Mutational analysis of a minibinder against gamma-soluble NSF attachment protein

The target was gamma-soluble NSF attachment protein from unclassified Chloroflexota, possibly represented by a single domain. The site was a largely helical surface with nonpolar side chains among lysines, glutamines and glutamate.

Target sequence: MATAPELKEQGLKYYRAERFDEAAGAFAQAAQLLEAAGNLGDAAEMRNNVCVVRMAQEKWVEALNAVQGTPEIFKQLNDALREAQAVANLAAAHEGLGNIQEAADLYLRAIDLFGPLGEKETRSACYKKLSGLQVKLGKQLEALHSMRSGLNLSSELTAQEKMLKETIDKAMKMMGMP

Starting 70-residue minibinder: MSEEEEEELEELEEELEEGFEEFEEVVEEKEEVLEELSGEERTEVLEEITKFLIRILAVYNKIFRLRNYI

Folding the sequences together gives this model.
């Protein structure tokens, strides 16, 4: 008869130990208790934790089911950071299911939400994800722009990322693009 | 990351580095020519460069996914 805070702590411990089924179970149990208590925000956070665990297992349907609807809960609560995180998780779940256009649309929404929050590294990662999805959609120039935007936001680039940025910058200059 | 995933990542990183080297050769060859081209001929060269970049980008996207950046 663990409390919701105890179940959250257990879920985090299991997740760090890569005991994913146990982590998801603990987070799901915490979500149920929080919903029953009327704490919809904390319940939605636990559902997002389930989503992250299921994505680590590549269980994309279970990830989507966990995160579905949570962006709207956080928006209604005016929790902009958790709304943005939930939208990004929803995008990743759709990406894993092969819903490429939906994932791209959701990453764009996440990018817009993260901007005012000063979450540059997370926003950068969303741009990089979006770029990959745009390649799959055949949107070649958009993919290059998205990747450049992501690389420009990051404060620390690997040597390969620096070269990629220089390569894109040079090509766009040759194309006469800003 | 498993040992198998580390080997895949290393192979992709080598492929990416080869892509950068090949791209520089293409640019060196085409840069002077582009200054003298116009219209459809210029567009065809730029499309070739774009396709090359998209191949490099696809390799990088695989590397990014393997590193589990969130």
């Amino acid at each position: 008869m663990a409390t919701a805070p105890e179940l959250k702590e257990q879920g985090l411990k299991y997740y760090r130990a890569e005991r994913f089924d146990e982590a998801a179970g603990a987070f799901a149990q915490a979500a149920q208790l929080l919903e029953a208590a009327g704490n919809l925000g904390d319940a939605a956070e636990m559902r997002n934790n389930v989503c992250v665990v299921r994505m680590a297992q590549e269980k994309w349907v279970e990830a989507l089911n966990a995160v579905q609807g949570t962006p709207e809960i956080f928006k209604q609560l005016n929790d902009a950071l958790r709304e943005a995180q939930a939208v990004a998780n929803l995008a990743a779940a759709h990406e894993g299911l092969g819903n490429i256009q939906e994932a791209a649309d959701l990453y764009l929404r996440a990018i817009d939400l993260f901007g005012p929050l000063g979450e540059k590294e997370t926003r950068s990662a969303c741009y990089k994800k979006l770029s990959g999805l745009q390649v799959k959609l055949g949107k070649q120039l958009e993919a290059l722009h998205s990747m450049r935007s992501g690389l420009n936001l990051s404060s620390e680039l690997t040597a390969q990322e620096k070269m990629l940025k220089e390569t894109i910058d040079k090509a766009m200059k040759m194309m006469g693009m800003p | 990351m498993s040992e198998e995933e580390e080997e895949e990542l290393e192979e992709l990183e080598e492929e990416l580095e080869e892509g950068f080297e090949e791209f520089e050769e293409v640019v060196e060859e085409k840069e002077e020519v582009l200054e003298e081209l116009s219209g459809e001929e210029r567009t065809e060269v730029l499309e070739e460069i774009t396709k090359f970049l998209i191949r490099i980008l696809a390799v990088y996207n695989k590397i990014f996914r393997l590193r589990n950046y969130i």

Binder helix 1 initially lay along the target from Gln160 to Met174, while helix 2 reached across target Met175, Leu144, Val135 and Lys128. All structures and binding effects were model predictions, and experiments might show otherwise.

1. The first candidate combined Leu46Tyr and Leu57Asp. Binder Leu46 had contacted target Met175, and Leu57 had sat among target Val135, Ala143 and Met147. Binding was expected to be far weaker than that of the starting design. The binder could not be placed reliably. Burying a carboxylate among nonpolar groups was a likely cause, although Leu46Tyr may have contributed.

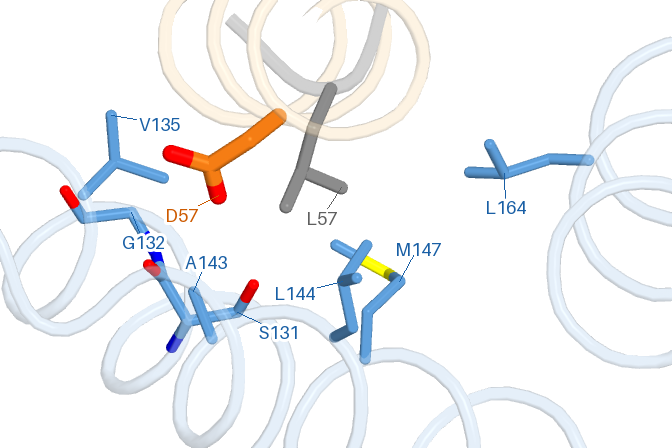
Leu57Asp laid onto the earlier pose, with the old side chain gray, the new one orange and target residues, including Val135, Ala143 and Met147, blue. Each close-up shows one of several predicted models, with close polar atoms joined by dashes; a bond that most other predictions lack is treated as absent in the text.

2. Ile54Leu and Phe64Trp altered helix 2, where Ile54 had touched target Val135, Gln140 and Leu144, and Phe64 had rested against target Ala125, Lys128 and Lys129. Compared with the starting design, the pair produced much looser predicted binding. Trp64 kept the same partners, but Leu54 retained only target Gln140, which binder Thr50 no longer reached. Altered branching or the larger ring may have disturbed the fit.

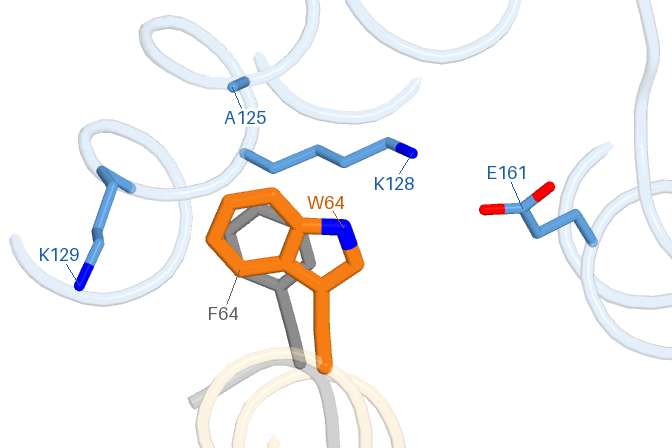
Phe64Trp with target Ala125, Lys128, Lys129 and Glu161.

3. Leu16His and Leu46Trp replaced leucines lying against target Gln160 and Met175, respectively. When binding was modelled, the result was a large loss relative to the starting design. Both contacts persisted and binder Ile49 gained target Met174, so the contacts did not explain the loss.

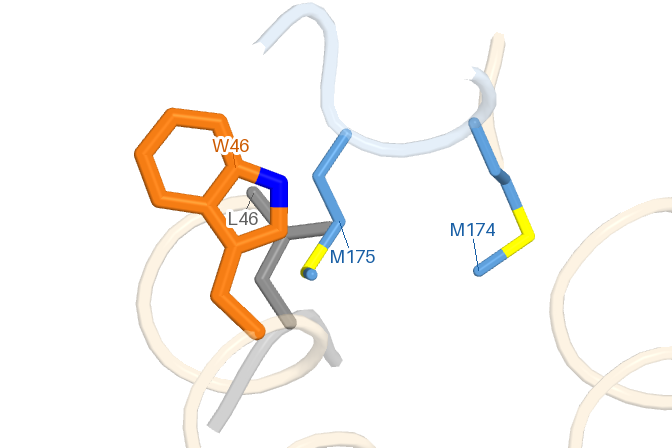
Leu46Trp with target Met174 and Met175.

4. Val27Met was paired with Tyr60Gln. Binder Val27 had touched target Lys170 and Met174, while Tyr60 had contacted target Met147, Glu161 and Leu164, hydrogen-bonding to the glutamate. Binding was expected to be much weaker than for the starting design. Met27 added target Ala171, but Gln60 kept only Leu164, and binder Asn61 and Phe64 lost contacts. Removing the ring plausibly loosened this end of helix 2.

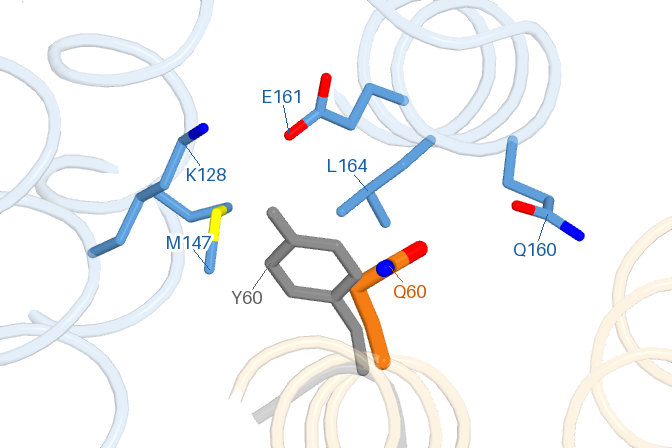
Tyr60Gln with target residues including Met147, Glu161 and Leu164.

5. Ile56Leu changed a residue that had grazed target Leu164, and Tyr60Trp replaced the tyrosine bonded to target Glu161. Against the starting design, they produced far looser predicted binding. Trp60 preserved the packing partners but not the hydrogen bond, and binder Phe64 lost target Ala125. A new hydrogen bond from binder Arg67 to target Gln160 apparently did not compensate.

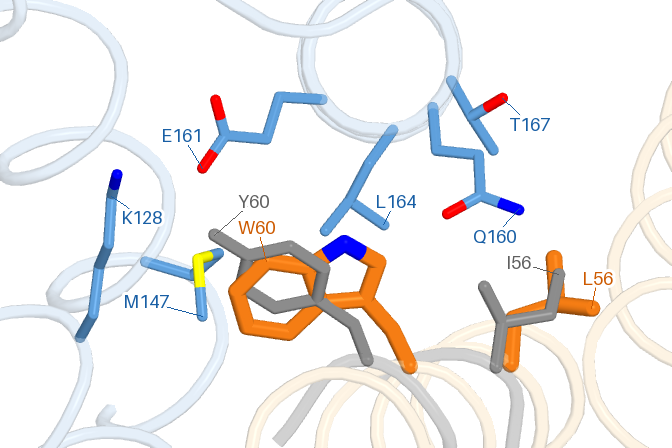
Tyr60Trp and Ile56Leu with target residues including Met147, Glu161, Leu164 and Thr167.

6. Glu13Asn and Ile70Asn replaced a residue resting on target Gln160 and the terminal residue, which had brushed target Ala125. Modelled binding was about level with the starting design, which was kept. Asn13 hydrogen-bonded to Gln160, while Asn70 had no persistent partner. One polar side chain seemed able to replace another at position 13.

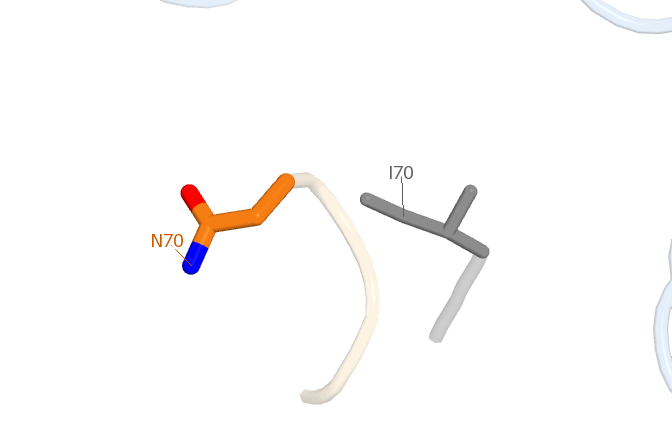
Ile70Asn, with the old binder laid onto the new pose and no target residue near enough to draw.

7. Glu17Thr and Arg42Val removed charged residues that had only skimmed target Gln160 and Met174, respectively. Binding was expected to be far weaker than that of the starting design. Neither replacement engaged the target steadily, but such marginal contacts hardly explained the result. The β-branched residues may have destabilized the helices.

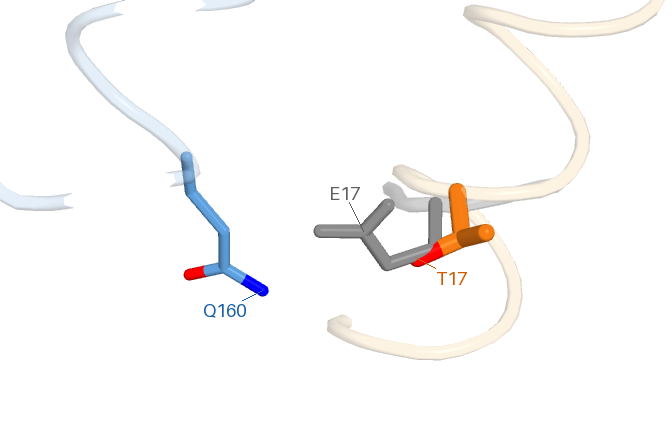
Glu17Thr with target Gln160.

8. Leu16Ala shortened the side chain against target Gln160, and Tyr60Gln removed the ring against target Met147, Glu161 and Leu164. Compared with the starting design, they produced looser predicted binding. The binder shifted, leaving Gln60 against target Lys128 and hydrogen-bonded to Glu161. Ala16 scarcely reached Gln160, and binder Phe20 and Ile54 lost packing despite gains elsewhere. The hydrogen bond alone appeared insufficient to hold the pose.

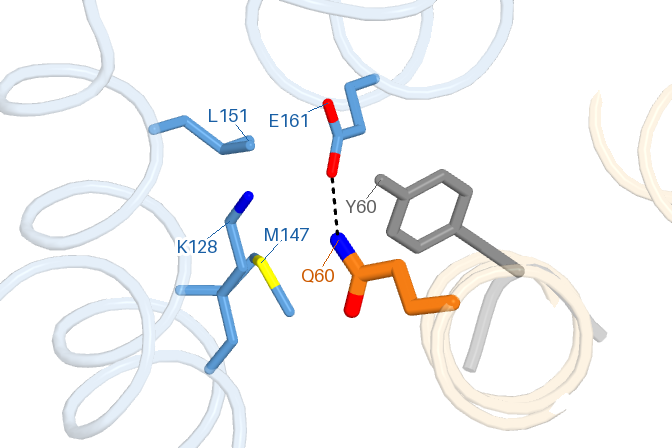
Tyr60Gln with target Lys128, Met147, Leu151 and Glu161, the old binder laid onto the new pose.

9. Ile56Val trimmed a residue marginally touching target Leu164, and Phe64Trp enlarged the ring against target Ala125, Lys128 and Lys129. The computed result was a large loss of binding relative to the starting design. Both positions kept their partners, but binder Asn61 lost target Gly132. Because candidate 2 shared Phe64Trp, the bulkier ring was the likelier cause, though it was never tested alone.

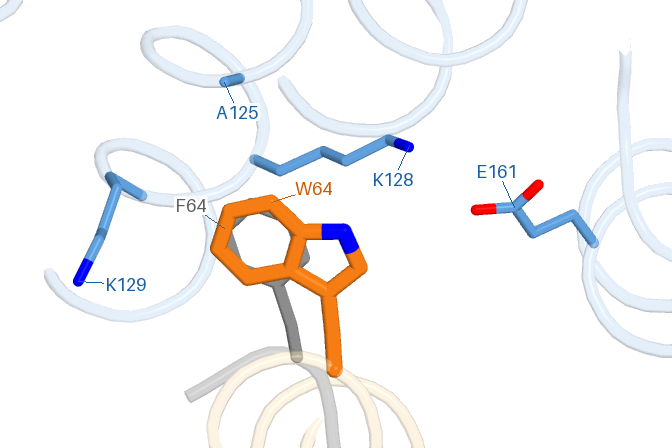
Phe64Trp with target Ala125, Lys128, Lys129 and Glu161.

10. Glu17Val and Ile70Val changed residues in slight contact with target Gln160 and Ala125, respectively. Binding was expected to be on par with the starting design, which remained the best design so far. Val17 had no steady partner, and Val70 brushed target Val52, Met55 and Ala56. Tolerance of valine at position 17 suggested that Arg42Val had been the costlier mutation in candidate 7.

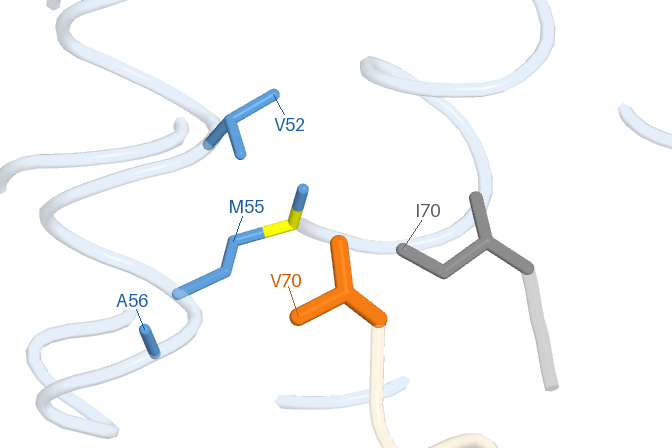
Ile70Val with target Val52, Met55 and Ala56, the old binder laid onto the new pose.

11. Val27Ala shortened a residue against target Lys170 and Met174, and Thr50Leu replaced one against target Gln140. Together they produced tighter predicted binding than the starting design, and both were carried forward. Leu50 reached target Gln140, Leu141 and Leu144, Ala27 kept its partners, and binder Leu34 gained target Met174. The longer nonpolar side chain probably covered the target leucines better, although alanine may also have allowed closer approach.

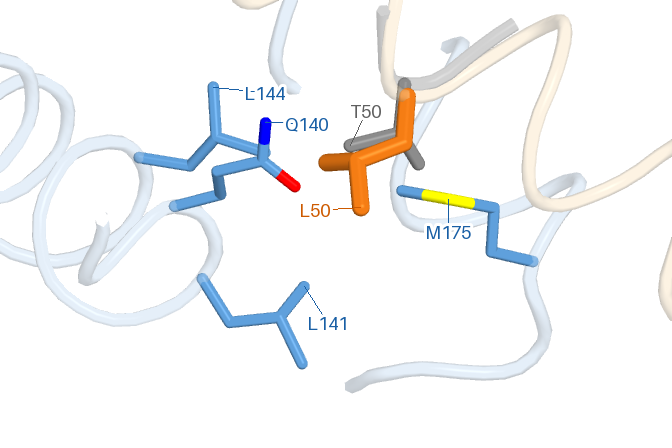
Thr50Leu with target Gln140, Leu141, Leu144 and Met175.

12. Glu5Ala and Ile70Leu were introduced into candidate 11, where Glu5 had lacked a steady target partner and Ile70 had grazed target Met55. Modelling of binding showed approximate parity with the best design so far, and neither mutation was kept. Neither new residue held a contact, consistent with both lying outside the main interface.

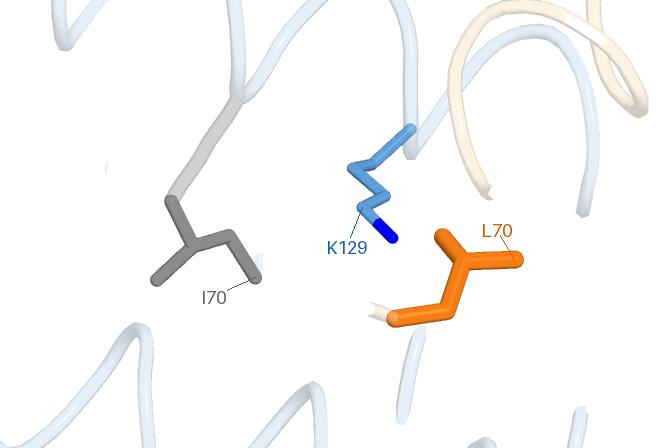
Ile70Leu with target Lys129, the old binder laid onto the new pose.

13. Leu53Ser and Ile56Val reduced two side chains in helix 2. Leu53 had contacted target Leu144, Thr167 and Ala171, while Ile56 had skimmed target Leu164 and Thr167. Binding was expected to be stronger than that of candidate 11, and both mutations were retained. Ser53 and Val56 touched the target only lightly, but binder Ile49 gained target Ala171 and Met174, and binder Glu31 formed a salt bridge with target Lys170. Less central bulk may have let other residues settle against the target.

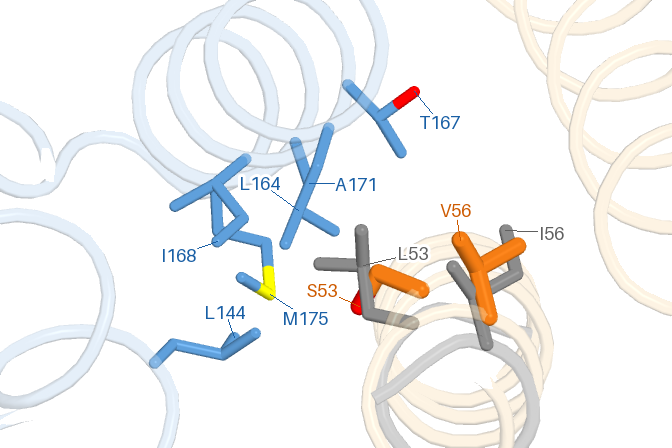
Leu53Ser and Ile56Val with target residues including Leu144, Leu164, Thr167 and Ala171.

14. Glu31Leu replaced the glutamate that had paired with target Lys170 and touched Met174, while Val56Ile restored isoleucine at a position grazing target Leu164. Compared with candidate 13, they produced looser predicted binding. Leu31 kept Met174 without the salt bridge, Ile56 also brushed target Thr167, and binder Ala27 lost Lys170. Binder Glu24 paired with that lysine instead, apparently without offsetting the lost bridge or the added bulk.

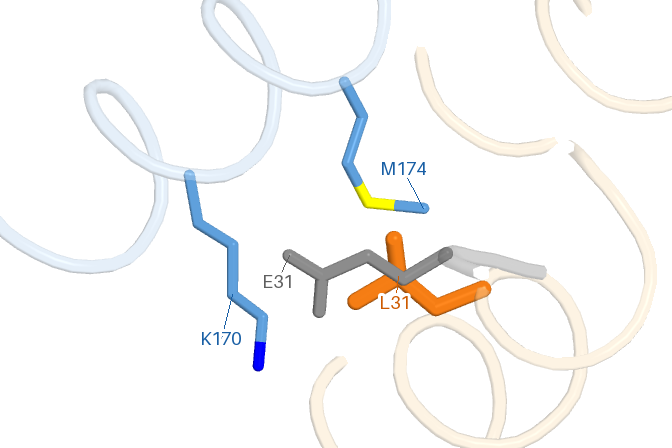
Glu31Leu with target Lys170 and Met174.

15. Glu24Lys and Ile70Asn changed residues that had no persistent target contact in candidate 13. Computed binding was about equal to that of the best design so far, which was kept. Lys24 brushed target Met163, Asn70 brushed target Met55 and Ala56, and binder Phe20 gained target Gln160. These additions were presumably too peripheral to matter.

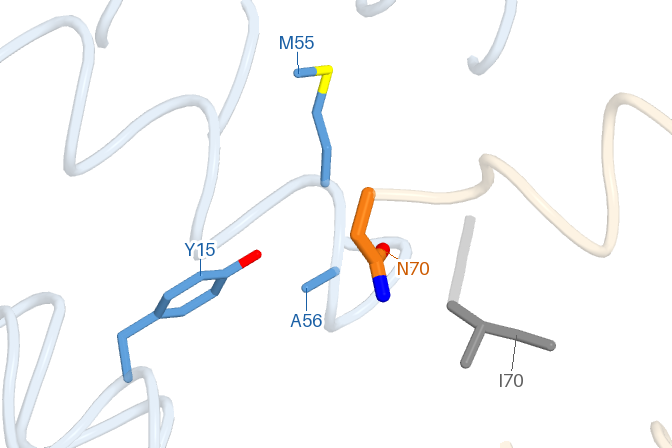
Ile70Asn with target Tyr15, Met55 and Ala56, the old binder laid onto the new pose.

The best design overall was candidate 13, carrying Val27Ala, Thr50Leu, Leu53Ser and Ile56Val. Its interface was modelled with confidence, and its predicted binding exceeded that of the starting design.

Final sequence: MSEEEEEELEELEEELEEGFEEFEEVAEEKEEVLEELSGEERTEVLEEILKFSIRVLAVYNKIFRLRNYI

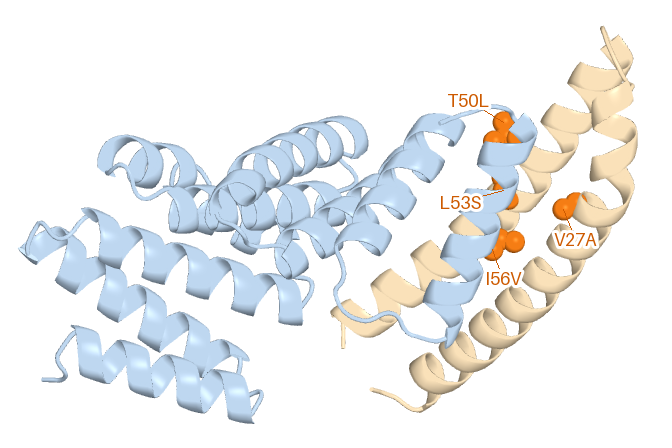
The final complex, with the target pale blue, the binder pale orange and side chains differing from the start as orange spheres.

The predictions favored a binder whose aliphatic Leu46, Leu50, Ile54 and Leu57 covered the target surface around Val135, Leu141, Leu144, Met147 and Met175. They favored tyrosine at binder position 60, combining ring packing with a hydrogen bond to target Glu161, and phenylalanine at 64. In helix 1, Leu16, Phe20 and Phe23 followed the target from Gln160 to Ala171, and acidic Glu31 complemented target Lys170. Small side chains were preferred at binder positions 27, 53 and 56, whereas positions 5, 13, 24 and 70 tolerated the substitutions tried.

Because mutations came in pairs, individual preferences remained inferences. With that limit, the predictions argued against a charge at binder position 57, large aromatics at 46, tryptophan at 60 or 64, glutamine at 60, and the tested replacements of Leu16, Glu31, Arg42 and Ile54.